User: The target is large ribosomal subunit protein uL23 from a Chloroflexota bacterium.

Target sequence: MSRSAAEVILGPVISEKSYAQSQLRKYTFRVAPDASKPEIARAIEEHYEAQGVKVESVNTLHVRGKDKRLGMRGAPGRTKNWKKAVVTLAEGQNLPDLFGSL

Starting nanobody, numbered sequentially: QVQLQESGGGLVQAGGSLRLSCAASGRDLDDYLFGWFRQAPGTEREFVAAIFWSSGRAYYADSVKGRFTISIDKAKNTVYLQMNSLKPEDTAVYYCAAVKPGYVVPENIYWGQGTQVTVSS

Folding the sequences together gives this model.
């Protein structure tokens, strides 16, 4: 059983590191926290089906949420923990620029 | 917290040049990624170029690479897009955008109002 690509791949993570990695066919996304590496790979290939991309590898990392004030009441709290995936595409393949797509 | 104002658009003949300016106001721009996008009638908004404020490292869409240059004047809090060798296909409303890096959702992107560039043949 699989869920949709949109439920797995939540959106791009943009940083100088992720932009530099994109020049090496490595693309960084926020993903569902319970997504497995095979699930992430399938979701990327499904989402970018028109481009015919093939995922070579997926590396994942858990990211700790940040402390901040939540809401107008000023209560202390944290943003949610989340999962980051770095997806490497097969040779000769690229995605559109992350700032401009997804 | 960031406000953007574009200027410098206009009518130019094919092969000509224009420089767009994006004046930014706000605090702590150091972390921000700035970009230029464009949208022609009946099309989706298209990425043109991006630059990281602190490092000055720039990135370009393939369609403009070699013809357009994005740059920053930190003293004026201004991002430029120098557009050379203009083609009729470059005709669009050009938008400046800014976002603080991280996980990006559309709501976190600041946009300017746009400036029209028209390239006649």
């Amino acid at each position: 059983m699989s869920r949709s690509a949109a439920e797995v791949i939540l959106g791009p993570v943009i940083s100088e590191k992720s932009y530099a990695q994109s020049q090496l066919r490595k693309y960084t996304f926020r993903v569902a926290p319970d997504a497995s590496k095979p699930e992430i790979a399938r979701a990327i290939e499904e989402h970018y089906e028109a481009q015919g991309v093939k995922v070579e590898s997926v590396n994942t990392l858990h990211v700790r949420g940040k402390d901040k004030r939540l809401g107008m009441r000023g209560a202390p709290g944290r943003t949610k923990n989340w999962k980051k995936a770095v997806v490497t595409l097969a040779e000769g393949q690229n995605l559109p620029d992350l700032f401009g797509s997804l | 917290q960031v406000q953007l104002q574009e200027s410098g658009g206009g009518l130019v003949q094919a092969g000509g040049s224009l420089r767009l300016s994006c004046a930014a106001s706000g605090r702590d721009l150091d972390d921000y990624l700035f970009g230029w996008f464009r949208q022609a009638p009946g099309t989706e908004r298209e990425f043109v170029a991006a630059i990281f404020w602190s490092s000055g490292r720039a990135y370009y869409a393939d369609s403009v690479k070699g013809r357009f240059t994005i740059s920053i004047d930190k003293a004026k809090n201004t991002v430029y897009l120098q557009m050379n060798s203009l083609k009729p296909e470059d005709t669009a409303v050009y938008y400046c955008a800014a976002v603080k890096p991280g996980y990006v959702v559309p709501e976190n992107i600041y946009w300017g109002q746009g400036t029209q560039v028209t390239v006649s043949s």

Expert: All structures and binding outcomes here come from computation, not from measurement.

User: The first step makes Y59V in CDR2, with G102I and V104L in CDR3. What happens?

Expert: Predicted binding is much weaker. In the parent, Tyr59 rests against the target's Tyr19, while Gly102 and Val104 form backbone hydrogen bonds with the target's Ile14 and Pro12. The variant has no reliable pose, and no one edit can be blamed.

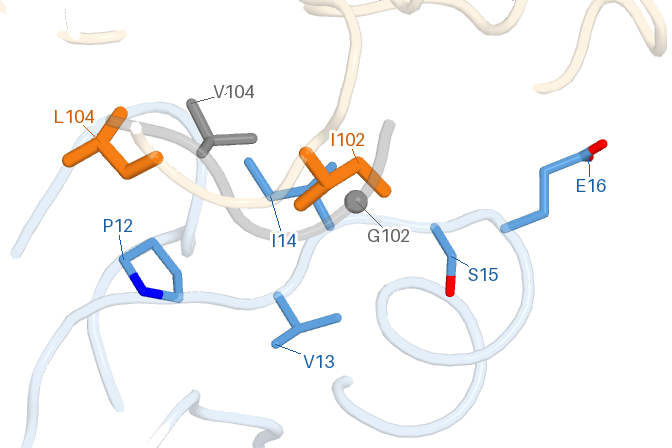
V104L and G102I, overlaid on the parent's pose near target residues Pro12 to Glu16, with old side chains gray, new ones orange and the target blue. The close-ups each come from a single predicted structure, whose polar contacts are dashed; only those that persist from model to model count as bonds in the text.

User: What about L33M in CDR1, with S54D and Y59N?

Expert: The modelled interaction gets far weaker, and its geometry is uncertain. Leu33 had touched the target's Tyr19 and Phe99. Changing it along with Tyr59 may loosen that greasy cluster, and Asp54 could repel the target's nearby Glu16.

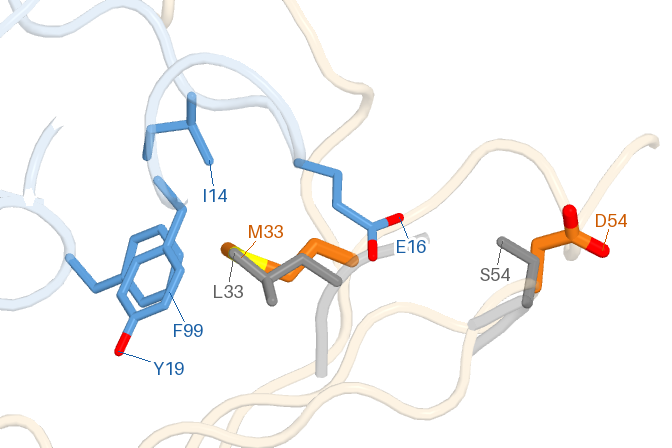
L33M and S54D with target Ile14, Glu16, Tyr19 and Phe99.

User: And G102V alone?

Expert: It is predicted to weaken binding sharply, leaving no dependable pose. Gly102 holds its backbone against the target's Ile14, and a branched side chain may not fit such a close approach.

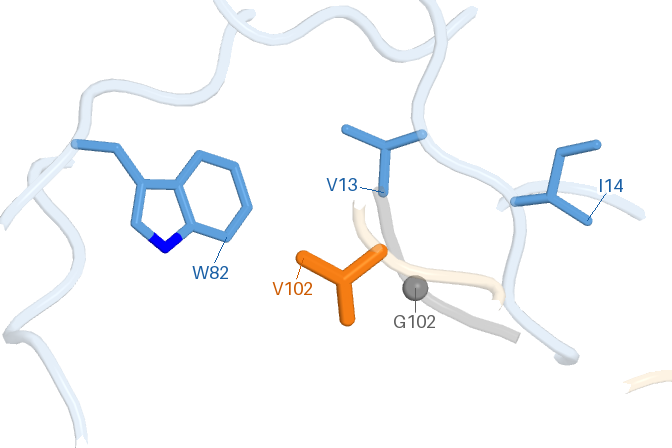
G102V with target Val13, Ile14 and Trp82.

User: How do R57N, Y59G and Y103R fare?

Expert: Predicted binding is weaker, and the placement is unclear. The binder loses Tyr59's ring and that of Tyr103, which lay against the target's Leu10, Gly11 and Arg30 and hydrogen-bonded to Leu10's backbone. An arginine near Arg30 may also be repelled.

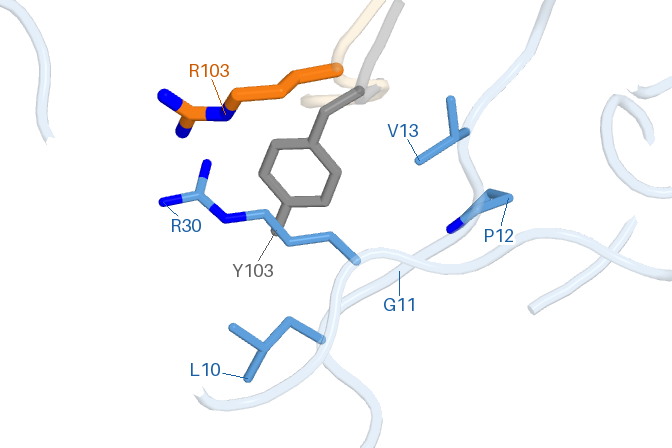
Y103R, overlaid on the parent's pose near target Leu10, Gly11 and Arg30.

User: What does F52L do in CDR2?

Expert: This variant is predicted to bind much more weakly, with no settled pose. Phe52 spans the target's Ser15, Glu16 and Tyr19. Leucine is also hydrophobic, but probably cannot replace that broad, flat face.

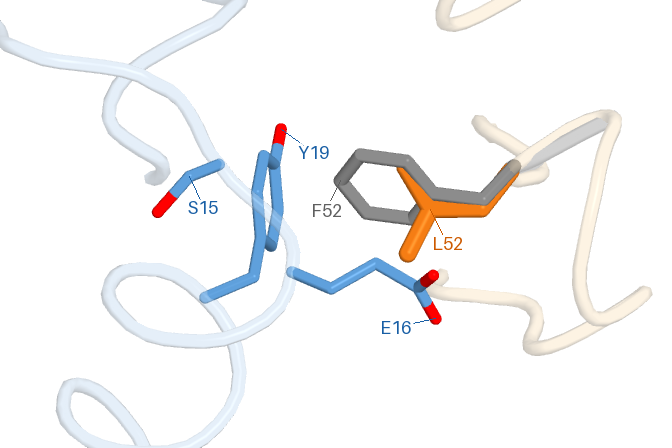
F52L, overlaid on the parent's pose near target Ser15, Glu16 and Tyr19.

User: And F52Q?

Expert: Predicted binding is far weaker here too, and the complex is poorly defined. Glutamine could offer hydrogen bonds to the target's Ser15 or Glu16, but the ring's packing seems to matter more.

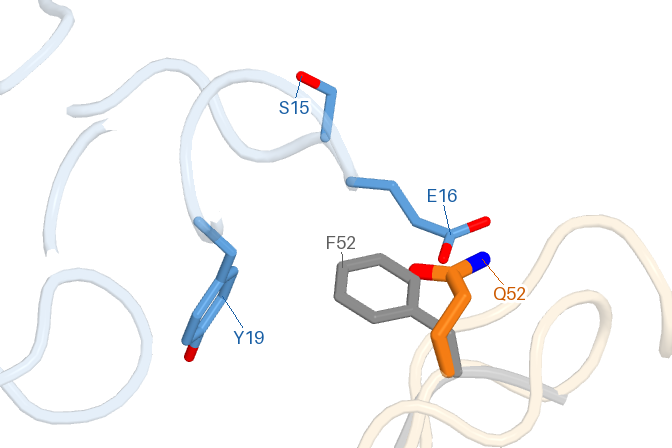
F52Q, overlaid on the parent's pose near target Ser15, Glu16 and Tyr19.

User: What comes of S54R with I109V, in CDR3?

Expert: The modelled interaction gets stronger, and this becomes the parent. Ser54 only grazed the target's Glu16, and Arg54 makes no lasting contact. Val109 brushes the target's Phe99 and Leu102, where isoleucine had no stable contact. Such small shifts don't reveal which edit helps.

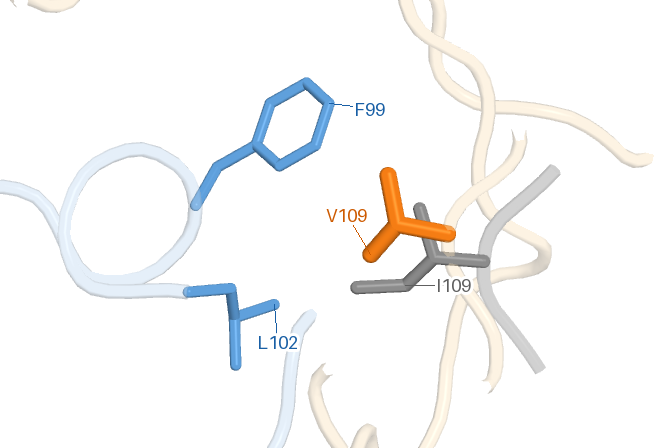
I109V with target Phe99 and Leu102.

User: How does G102Y do on that parent?

Expert: It is predicted to weaken binding greatly. Tyr102 keeps the backbone bond to the target's Ile14 and adds contact with Ser15, but neighbouring Tyr103 loses its hold on the target's Leu10 and Gly11. A side chain at 102 seems to disturb the loop, despite new contacts elsewhere.

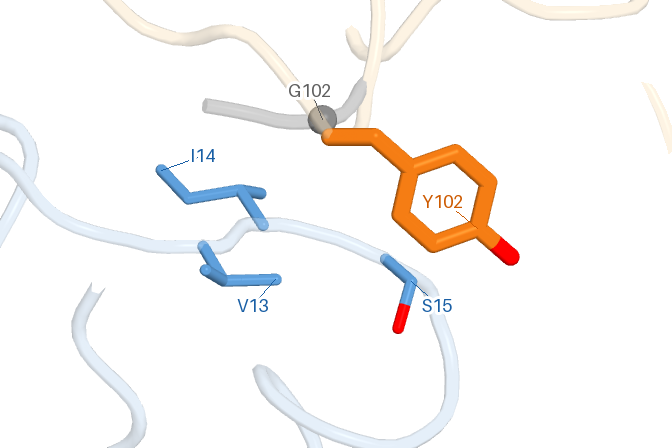
G102Y with target Val13, Ile14 and Ser15.

User: What about D28T in CDR1?

Expert: Predicted binding is stronger, so the edit is kept. Neither residue makes steady contact with the target, though the binder's Ala50 now meets target Tyr19, and its Ala97 meets target Phe99. The effect is presumably indirect, perhaps through loop shape or charge.

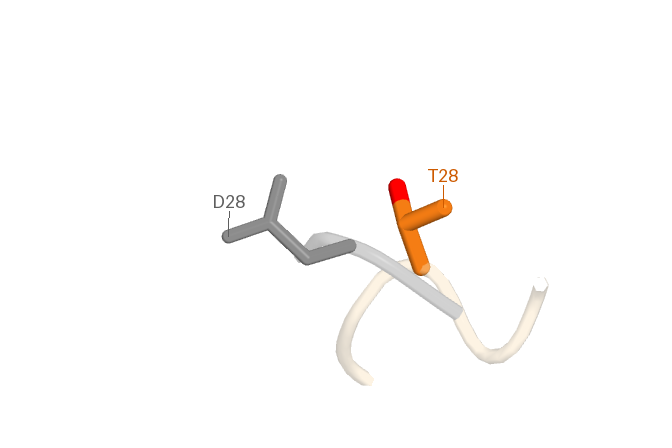
D28T, with no target residue close enough to be drawn.

User: And Y103P?

Expert: The modelled interaction gets much weaker. Proline touches the target's Arg30 and Trp82, but gives up tyrosine's hydrogen bond and its packing against Leu10 and Gly11. In this parent, that appears to be a poor trade.

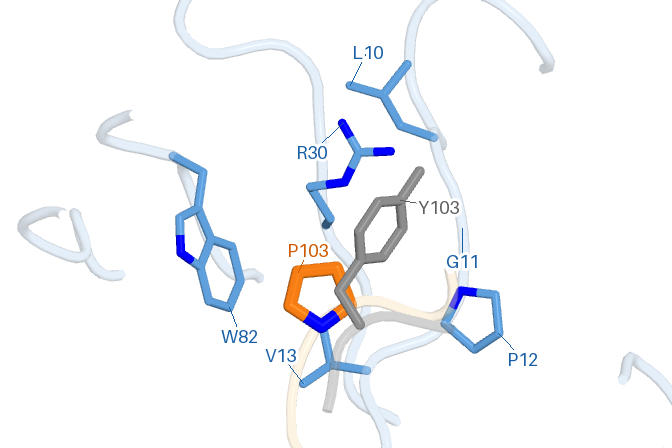
Y103P with target Leu10, Gly11, Arg30 and Trp82.

User: Suppose Y103P comes with G56R, in CDR2?

Expert: The pair is predicted to bind far more weakly than the parent. Position 56 stays off the target as either residue, and Pro103 makes the same exchange as before. The binder's Ala50, Tyr59 and Ala97 also lose contacts.

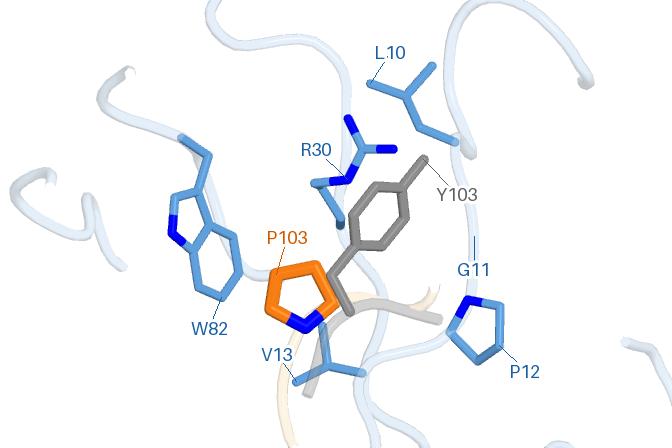
Y103P, from the paired variant, with target Leu10, Gly11, Arg30 and Trp82.

User: What happens with G35D, in CDR1, and G102D?

Expert: Predicted binding is much weaker. Gly35 hardly reached the target's Phe99, whereas Asp35 presses on it and hydrogen-bonds to target Tyr19. Asp102 keeps the backbone bond, but the binder's Leu33 loses Phe99. Burying a charge beside that ring may be costly, as may replacing Gly102.

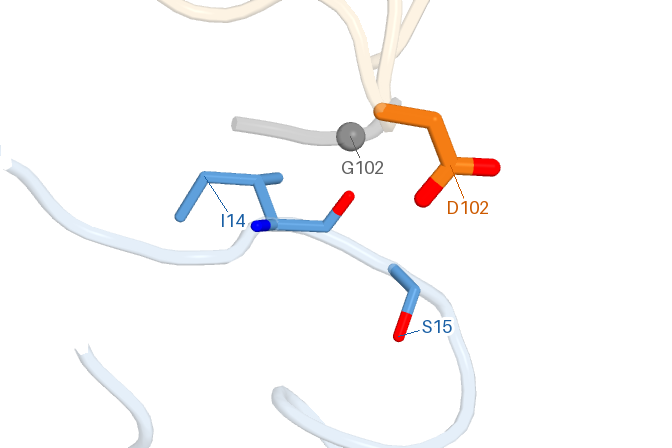
G102D with target Ile14 and Ser15.

User: And G56R, P101L and Y103P together?

Expert: This combination is predicted to strengthen binding, and all three edits carry forward. Pro101 only skimmed the target's Ile14 and Ser15, while Leu101 packs against Ile14. Pro103 rests on target Trp82, and Arg56 still makes no stable contact.

The same parent fared badly with just G56R and Y103P, so P101L makes the difference in this setting. Its hydrophobic contact may seat the loop in a way that suits proline at 103.

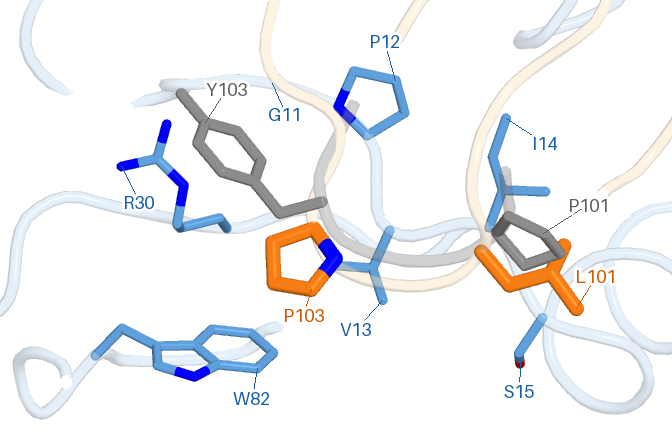
Y103P and P101L with target Ile14, Ser15, Arg30 and Trp82.

User: How about A98I, V99I and G102S, all in CDR3?

Expert: The modelled interaction gets far weaker. Ile98, like alanine, scarcely meets the target's Phe99. Ile99 keeps that ring but exchanges target Leu102 for Ile14. Ser102 retains its backbone bond, yet Val104 loses its bond to target Pro12 and its packing there, suggesting that added bulk displaces the loop.

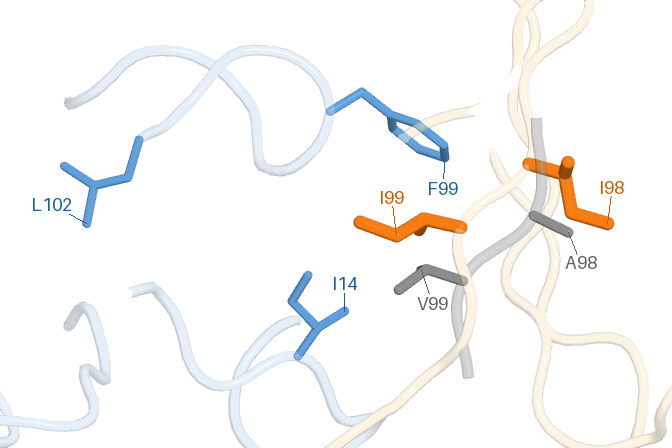
V99I and A98I with target Ile14, Phe99 and Leu102.

User: What do A50W, F52D and G102D give?

Expert: Predicted binding is much weaker, with no trustworthy pose. Tryptophan may crowd the target's Tyr19 and Phe99, which Ala50 lightly touched. Asp52 replaces the ring with a negative charge near target Glu16, and Gly102 is gone too. Any of these could contribute.

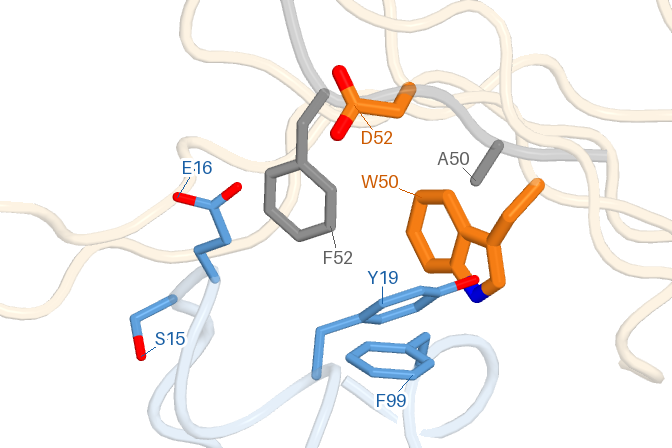
F52D and A50W with target Ser15, Glu16, Tyr19 and Phe99.

User: And F52L with L101I?

Expert: These are predicted to weaken binding greatly. Leu52 keeps only the target's Glu16, losing Ser15 and Tyr19. Ile101 extends beyond Ile14 to Ser15 and Glu16, but Val104 loses its backbone bond to target Pro12. F52L did poorly alone earlier, so isoleucine's share is unclear.

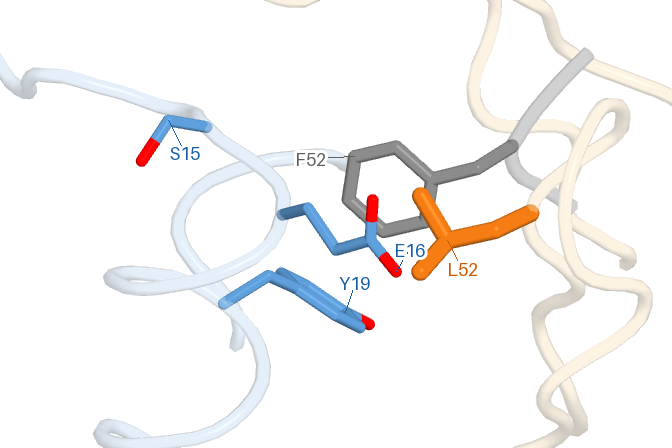
F52L with target Ser15, Glu16 and Tyr19.

User: What does L33Y do?

Expert: The variant is predicted to bind much more weakly. Tyr33 still touches the target's Phe99, hydrogen-bonds to its backbone and reaches Ile14, but leaves Tyr19. The binder's Ala97 and Val99 both lose Phe99, so the larger ring probably disrupts the fit around it.

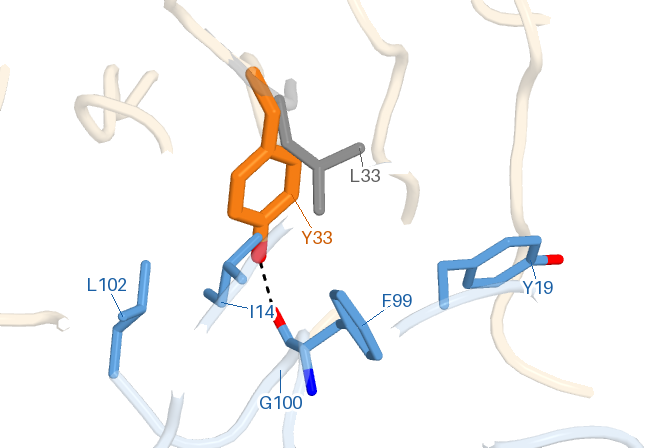
L33Y with target Ile14, Tyr19 and Phe99.

User: How do G35F and V104F fare?

Expert: The modelled interaction gets much weaker. Phe35 adds packing against the target's Phe99 and Leu102, and Phe104 keeps valine's contacts with Pro12, Ile14 and Leu102. However, the binder's Phe37, Phe47 and Ala97 lose target Gly100, Asp97 and Phe99, respectively. The extra bulk may push that stretch out of place.

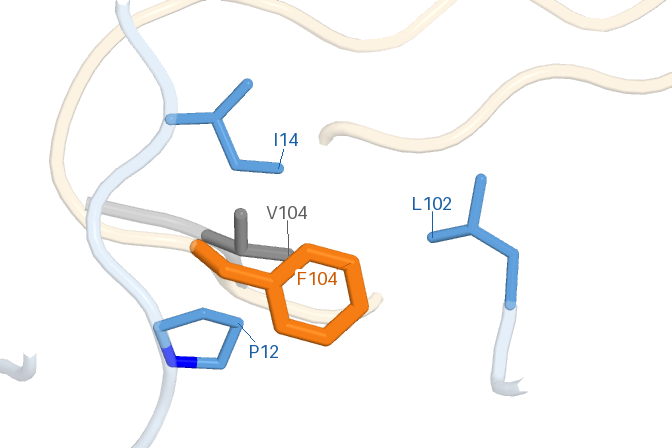
V104F with target Pro12, Ile14 and Leu102.

User: And F34L, in CDR1, with V104I?

Expert: Predicted binding is weaker. Leu34 loses phenylalanine's faint contact with the target's Phe99, Ile104 keeps valine's contacts, and the binder's Val99 loses target Leu102. The contacts don't clearly explain the decline.

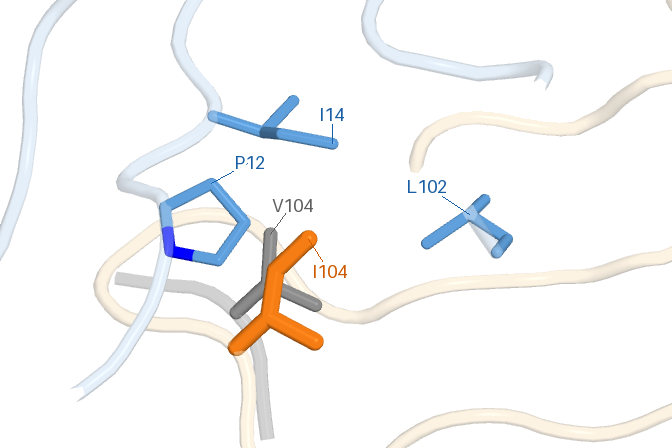
V104I with target Pro12, Ile14 and Leu102.

User: Which design is best overall?

Expert: The one carrying D28T, S54R, G56R, P101L, Y103P and I109V. It is predicted to bind much more tightly than the start, with a confidently modelled interface.

Its sequence: QVQLQESGGGLVQAGGSLRLSCAASGRTLDDYLFGWFRQAPGTEREFVAAIFWRSRRAYYADSVKGRFTISIDKAKNTVYLQMNSLKPEDTAVYYCAAVKLGPVVPENVYWGQGTQVTVSS

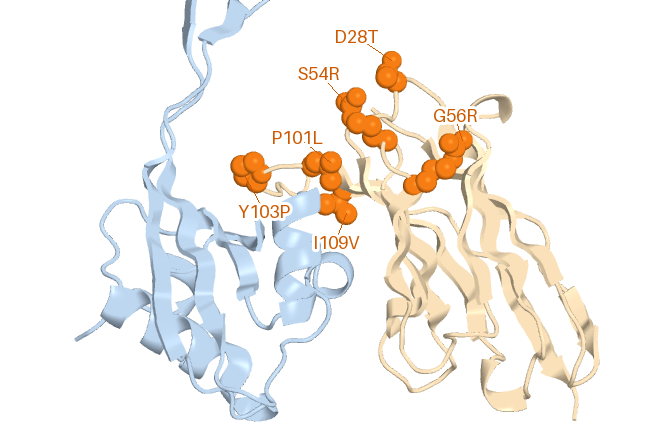
The whole final complex, with the target pale blue, the binder pale orange and side chains that differ from the start as orange spheres.

User: What does this target want from a binder?

Expert: The predictions favor a snug hydrophobic seat for the target's Phe99, built from the binder's Leu33, Phe37, Ala97 and Val99, with Phe47 against target Asp97. Around the target's Glu16 and Tyr19, they favor aromatic rings at binder positions 52 and 59, with Ser55 hydrogen-bonding to Glu16. Position 59, though, was only changed alongside others.

In CDR3, they favor glycine at 102 and valine at 104, whose backbones bond to the target's Ile14 and Pro12. Leucine at 101 covers Ile14, and proline at 103 fared well only in its company. Small hydrophobic side chains at 99, 104 and 109 meet the target's Leu102.

They argue against any side chain at binder position 102, losing the ring at 52, tyrosine at 33 and, less certainly, bulk or charge at 35. New contacts often come with weaker predicted binding when they disturb the existing fit.